# Substitutions in a minibinder against a PepSY-like domain protein

Target sequence: MKPIIYLCIFCLSIFTQAQEKEIPVDKVPQGISNYIKKHFPDSKIVKLTEENTKFGTEYNVSLDNKIELDFDHKNQLEDIESKSMQELPNSVVPKNVWDYAKANYLTQQIIGWEKENKKQRLDLSNGWVLEFNEKGIFLGIKK

Starting binder sequence: QESEEEREEIERELNRMLERDYRELVADMPEYGETTSYEQFRAMQENYYRGYLRRLFAERRQQ

Here is the predicted structure of the unmutated complex.
Amino acid sequence: MKPIIYLCIFCLSIFTQAQEKEIPVDKVPQGISNYIKKHFPDSKIVKLTEENTKFGTEYNVSLDNKIELDFDHKNQLEDIESKSMQELPNSVVPKNVWDYAKANYLTQQIIGWEKENKKQRLDLSNGWVLEFNEKGIFLGIKK
Amino acid sequence: QESEEEREEIERELNRMLERDYRELVADMPEYGETTSYEQFRAMQENYYRGYLRRLFAERRQQ
């Protein structure tokens, strides 16, 4: 066999990456299922995706009311978005972050929340993004 | 109804909260202090903090 073929086989064998995979919805972790029942008691999971990362398995959940949720490897909510543009329940957003947005942008619907890199972001229906630190102190706005 | 004494107390508490929160924020995130002054931070937060304190004091009066 030619050396080039061996090199290609060797390169393929070291190329392993985490992949997203749709799995049956009845495989949802209990903690995530409990979260959904608590905050969206009238909704059902219609799609469940897992992604294996170097820190553990992460999950994306799609609900029948067009809510999309991402949970980290500790099954904690990391990202939530309302694809229908209906406002999120206040119970899925930290209270001080929610209260800031309602006090200062009262004509806007809160349609997304996420945490990343010691920050929180809140998506408003006008396309603006409010940024907060981990404690919920407002940092500024991105338009 | 808010008394003048209560309004003055609210303003003192407001100043203390804003100064504390900015100090803690800059200690935790020094790069924020490089791009956002206390005056800019205060301008963004002041009405929200004042509203919070007015509601808190109103609840205290009804007890």

The target was a putative beta-lactamase-inhibitor-like PepSY-like domain-containing protein from the Chryseobacterium group, and the binder was a helical protein of 63 residues. The site comprised a target helix bearing Asp99, Tyr100 and Ala103, a stretch of strand and loop from Asn133 to Gly140, and the nearby Lys119. Within that stretch, target Ile137, Phe138 and Leu139 offered both hydrophobic side chains and backbone groups available for hydrogen bonding.

All structures described here, and all gains, losses and neutral effects, were estimated by computation rather than measured.

## 1. Leu25Tyr and Met29Arg

When introduced into the starting binder, Leu25Tyr and Met29Arg were predicted to impair binding. Leu25, in binder helix 1, had rested against target Asn133 and Leu139, and Met29, in the following loop, against target Lys119 and Leu139. The variant could not be placed reliably on the target. Tyrosine may have crowded the site, or arginine may have been repelled by Lys119, but the two effects were not separated. The starting design remained the running best.

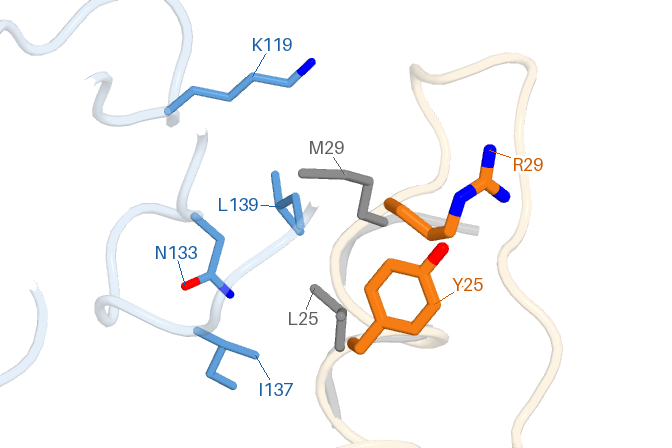
Leu25Tyr and Met29Arg are overlaid on the earlier pose, with old side chains in gray, new ones in orange, and target Lys119, Asn133, Ile137 and Leu139 in blue. Each close-up shows one of several predicted models, with close polar atoms joined by dashes; a bond that most other predictions lack is treated as absent in the text.

## 2. Tyr32Leu and Gln45Met

The variant with Tyr32Leu and Gln45Met showed poorer predicted binding and was dropped. Tyr32, in binder helix 2, had contacted target Leu139 and hydrogen-bonded to its backbone, while Gln45, in helix 3, had done the same with target Phe138. No dependable bound structure emerged. Neither new side chain can replace those bonds, which offered a plausible explanation without showing which substitution mattered more.

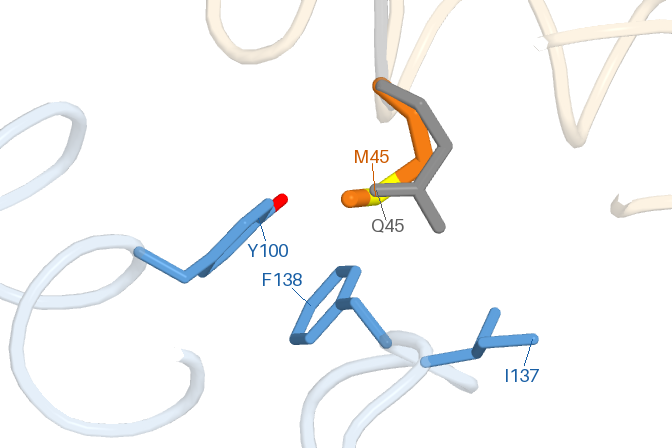
Gln45Met is overlaid on the earlier pose beside target Tyr100, Ile137 and Phe138.

## 3. Glu24Gln

Per the model, binding after Glu24Gln moved downward relative to the running best, which stayed in place. Glu24, in binder helix 1, had only grazed target Lys135, and the variant's position on the target was uncertain. So marginal a contact explained little, although exchanging a carboxylate for a neutral amide may have removed a longer-range attraction to the lysine.

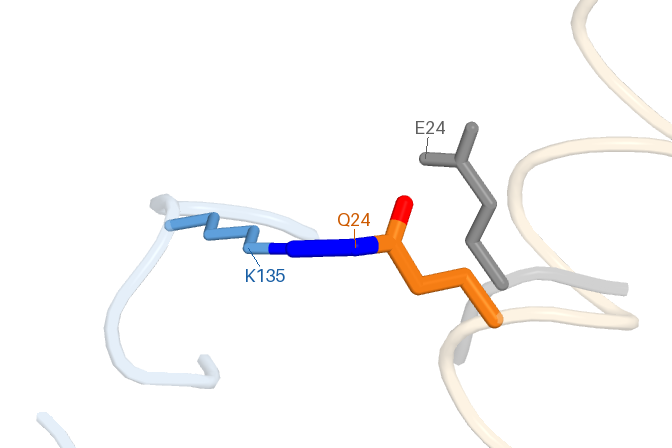
Glu24Gln is shown with target Lys135.

## 4. Glu24Met and Gln45Met

Once Glu24Met and Gln45Met were made, the binder was expected to grip the target more loosely than the running best did. Its contacts could not be assigned with confidence. The pair removed both the negative charge near target Lys135 and the amide that had bonded to the backbone of target Phe138. Either loss could have contributed, and neither substitution was kept.

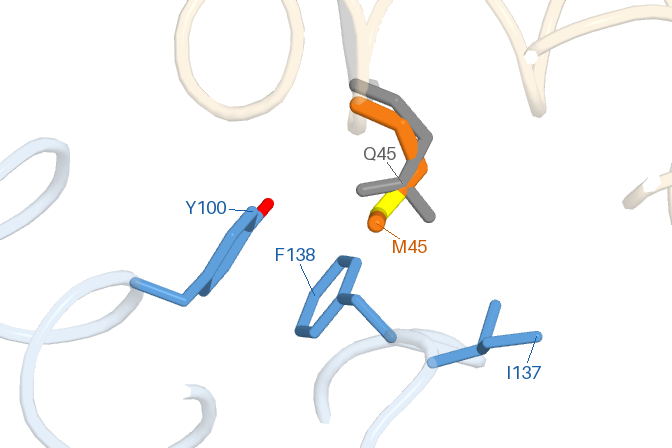
Gln45Met is shown with target Tyr100, Ile137 and Phe138.

## 5. Tyr32Asp

When introduced alone, Tyr32Asp impaired modelled binding and was discarded. The variant had no well-defined bound arrangement. Aspartate was probably too short to reach the backbone of target Leu139 as the tyrosine had, and it would have put a charge where an aromatic ring had covered a hydrophobic side chain.

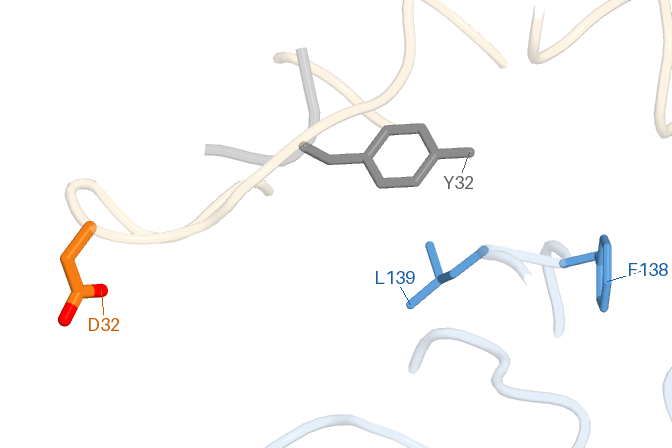
Tyr32Asp is overlaid on the earlier pose beside target Phe138 and Leu139.

## 6. Met44Phe

The Met44Phe variant showed essentially unchanged predicted binding. Met44, in binder helix 3, had lain against target Phe138 and hydrogen-bonded through its own backbone to target Tyr100. Phenylalanine preserved both interactions and also reached target Leu139 and Gly140. The position appeared to have room for a larger hydrophobic group, but the added contact brought no clear benefit, so methionine was retained.

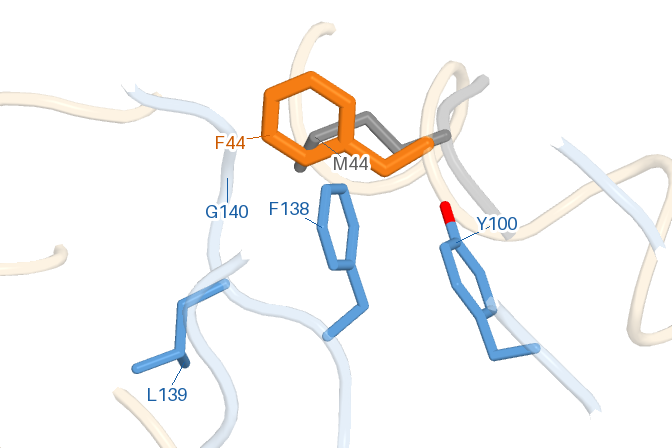
Met44Phe is shown with target Tyr100, Phe138, Leu139 and Gly140.

## 7. Tyr32Trp

Per the model, binding after Tyr32Trp moved neither up nor down appreciably, and the starting design was still the running best. Like tyrosine, tryptophan lay against target Leu139 and hydrogen-bonded to its backbone. Elsewhere, binder Glu24 gained a salt bridge with target Lys135. Taken with the leucine and aspartate variants, this suggested that binder position 32 suited an aromatic ring carrying a hydrogen-bond donor.

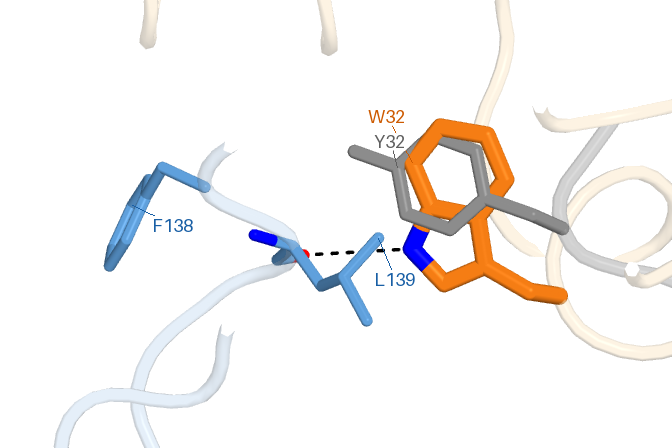
Tyr32Trp is shown with target Phe138 and Leu139.

## 8. Tyr48Phe

Once Tyr48Phe was made, the binder was predicted to hold the target more tightly, and this design became the running best. Both rings, projecting from binder helix 3, sat against Asp99, Tyr100 and Ala103 on the target helix. Removing the hydroxyl may have spared the cost of partly burying a polar group that made no hydrogen bond to the target. The salt bridge between binder Glu24 and target Lys135 also appeared, although it had accompanied no gain in design 7.

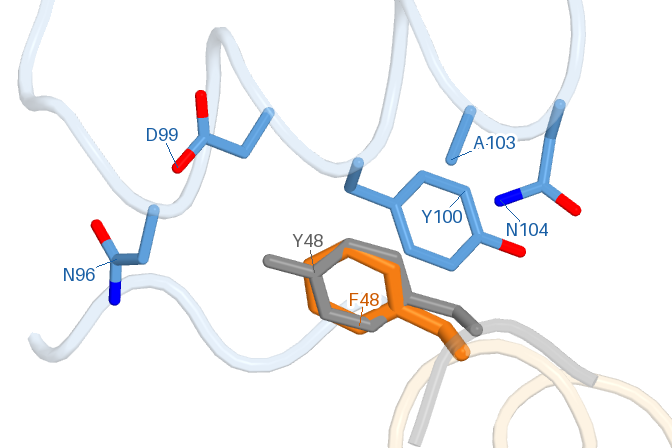
Tyr48Phe is shown with target Asn96, Asp99, Tyr100, Ala103 and Asn104.

## 9. Tyr49Thr

When introduced into the binder carrying Phe48, Tyr49Thr weakened computed binding and was not adopted. Tyr49, in helix 3, had only brushed target Ile137, and threonine made no persistent contact with the target. Binder Gln45 also lost its packing against target Phe138. The tyrosine may therefore have supported its neighbor one turn away, or the beta-branched threonine may have suited the helix less well.

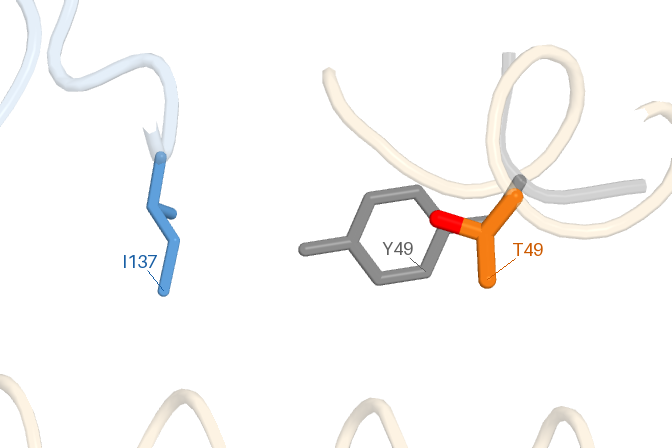
Tyr49Thr is shown with target Ile137.

## 10. Met29Glu

The Met29Glu variant showed much poorer predicted binding, leaving the running best unchanged. The methionine in the binder loop had touched target Lys119 and Leu139, whereas the variant yielded no trustworthy complex. Although glutamate could in principle pair with lysine, the result suggested that nonpolar contact with the leucine and the lysine's hydrocarbon stem mattered more.

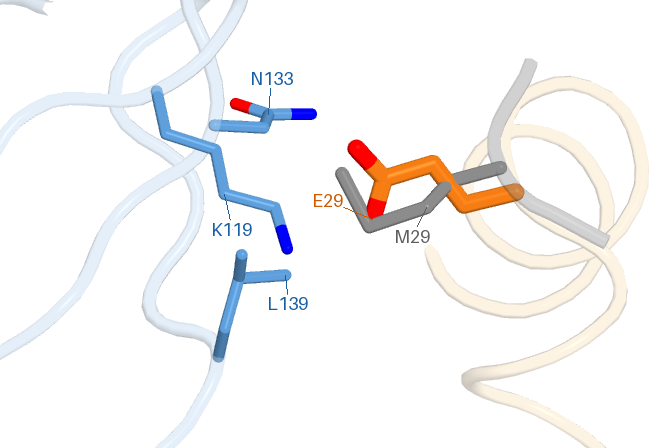
Met29Glu is shown with target Lys119, Asn133 and Leu139.

## 11. Leu25Phe

Per the model, binding after Leu25Phe fell far below that of the running best, so leucine was kept. Binder Leu25 had fitted against target Asn133 and Leu139, but the variant could not be positioned with certainty. Because phenylalanine is also hydrophobic, size or shape was the likelier problem, consistent with the tyrosine variant in design 1.

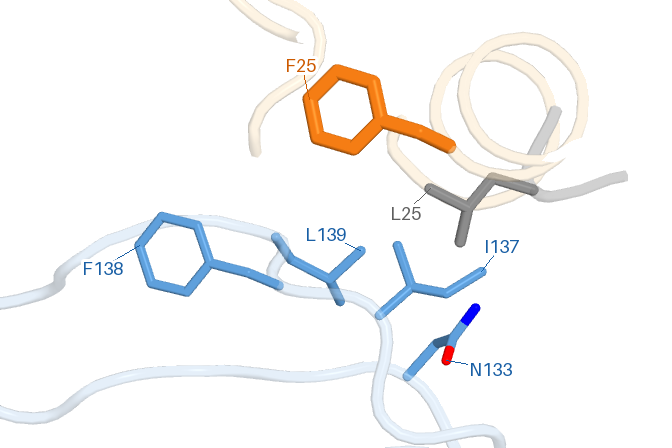
Leu25Phe is shown with target Asn133, Ile137, Phe138 and Leu139.

## 12. Phe41Tyr

Once Phe41Tyr was made, the expected grip was far looser than that of the running best, and the substitution was set aside. Phe41, in binder helix 3, had leaned on target Ile137; the variant's contacts were unresolved. The added hydroxyl may have clashed with nearby atoms or been buried without a hydrogen-bonding partner.

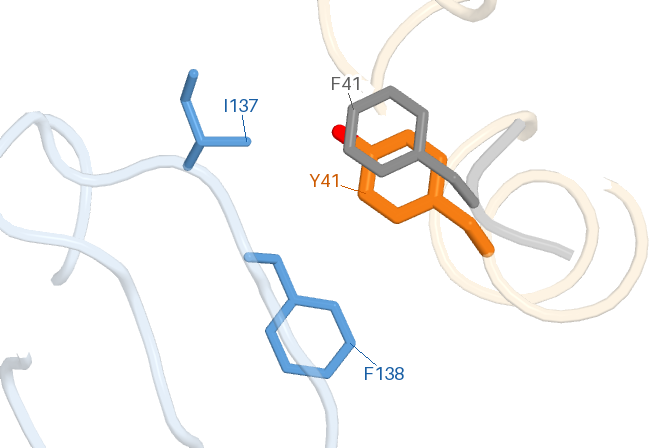
Phe41Tyr is shown with target Ile137 and Phe138.

## 13. Gln45Asn

When introduced alongside Phe48, Gln45Asn greatly improved predicted binding and was carried forward in the new running best. Asparagine, shorter by one methylene, kept the hydrogen bond to the backbone of target Phe138 but no longer packed against that residue. Binder Met44 meanwhile gained contact with target Gly140. The shorter amide may have let helix 3 settle closer to the target while preserving a bond that the methionine side chain in designs 2 and 4 could not supply.

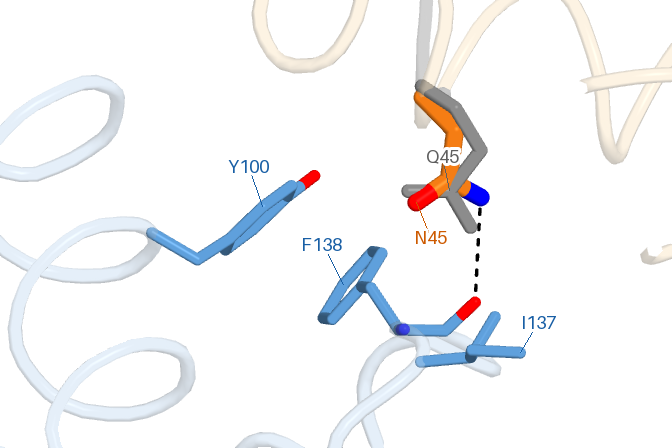
Gln45Asn is shown with target Tyr100, Ile137 and Phe138.

## 14. Gln1Gly

The Gln1Gly variant showed about the same computed binding as the running best and was not retained. Neither residue, at the binder's amino terminus, made lasting contact with the target, which probably explained why removing the side chain mattered little.

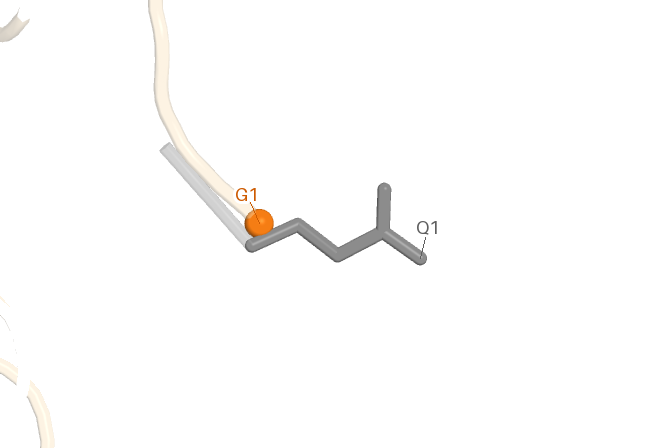
Gln1Gly is shown, with no target residue near enough to be drawn.

## 15. Met29Tyr

Per the model, binding after Met29Tyr moved sharply downward, and the running best stood. Binder Met29 had been resting against target Lys119, and the variant gave no reliable binding mode. Together with the arginine and glutamate variants, this suggested that the loop position favored a flexible, nonpolar side chain over a charged or bulky aromatic one.

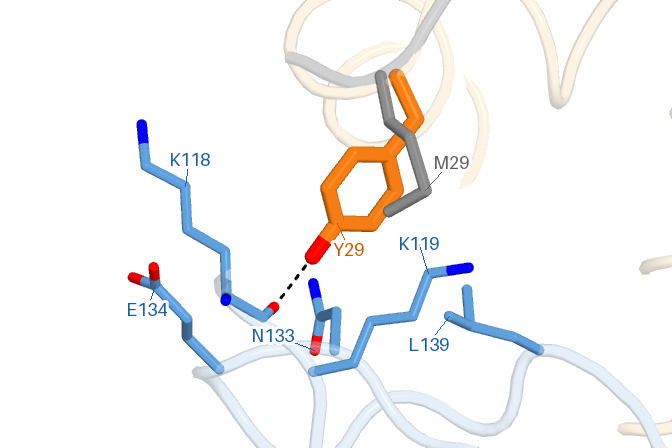
Met29Tyr is shown with target Lys118, Lys119, Asn133, Glu134 and Leu139.

## 16. Asp21Met and Tyr52Lys

Once Asp21Met and Tyr52Lys were made, the binder was predicted to grip more tightly than the running best did, and both were kept. In binder helix 1, methionine contacted target Ile137 as aspartate had, plausibly giving that hydrophobic residue a more compatible partner. In helix 3, Tyr52 had made no sustained target contact, whereas lysine hydrogen-bonded to Asn96 on the target helix. Target Asn96 also gained packing from binder Phe48 and a hydrogen bond from binder Tyr49. Neither substitution was tested alone, so the gain could not be assigned to either.

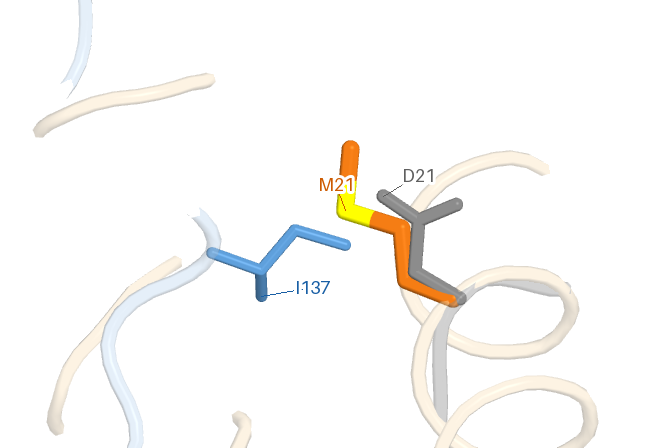
Asp21Met is shown with target Ile137.

## Final design and target preferences

Design 16 was the best overall. It carried Asp21Met, Gln45Asn, Tyr48Phe and Tyr52Lys, had a confidently modelled interface, and was predicted to bind far better than the starting design.

Final binder sequence: QESEEEREEIERELNRMLERMYRELVADMPEYGETTSYEQFRAMNENFYRGKLRRLFAERRQQ

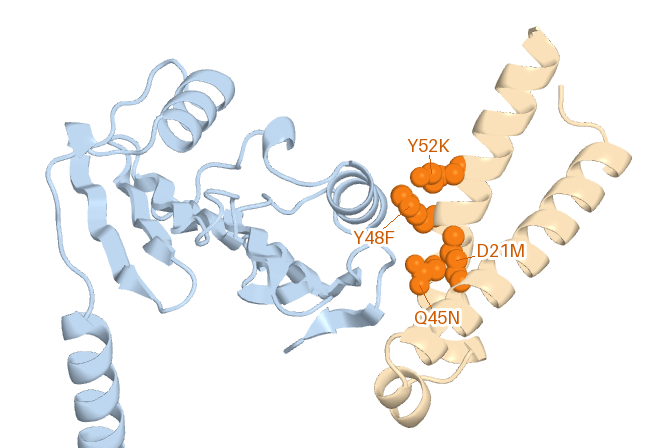
The final complex is shown with the target in pale blue, the binder in pale orange, and side chains that differ from the start as orange spheres.

The predictions favored a binder that covered target Ile137, Phe138 and Leu139 with closely fitted nonpolar groups: leucine at binder position 25, methionine at 29, phenylalanine at 41, and methionine or phenylalanine at 44. They also favored hydrogen bonds to the backbone of that segment, from tyrosine or tryptophan at 32 and from an amide at 45, where asparagine was strongly preferred to glutamine. Against the target helix, phenylalanine was preferred to tyrosine at binder position 48. Met21 and Lys52 were favored as a pair, with Lys52 and Tyr49 bonding to target Asn96. Acidic binder residues appeared to suit the nearby target lysines, with Glu24 close to Lys135 and the untested Asp28 forming a salt bridge with Lys118 in the final model.

The predictions argued against aromatic rings at binder position 25, charged residues or tyrosine at 29, a hydroxyl on the ring at 41, and threonine at 49. They also disfavored designs that neutralized Glu24 or gave positions 32 and 45 side chains unlikely to bond to the target backbone.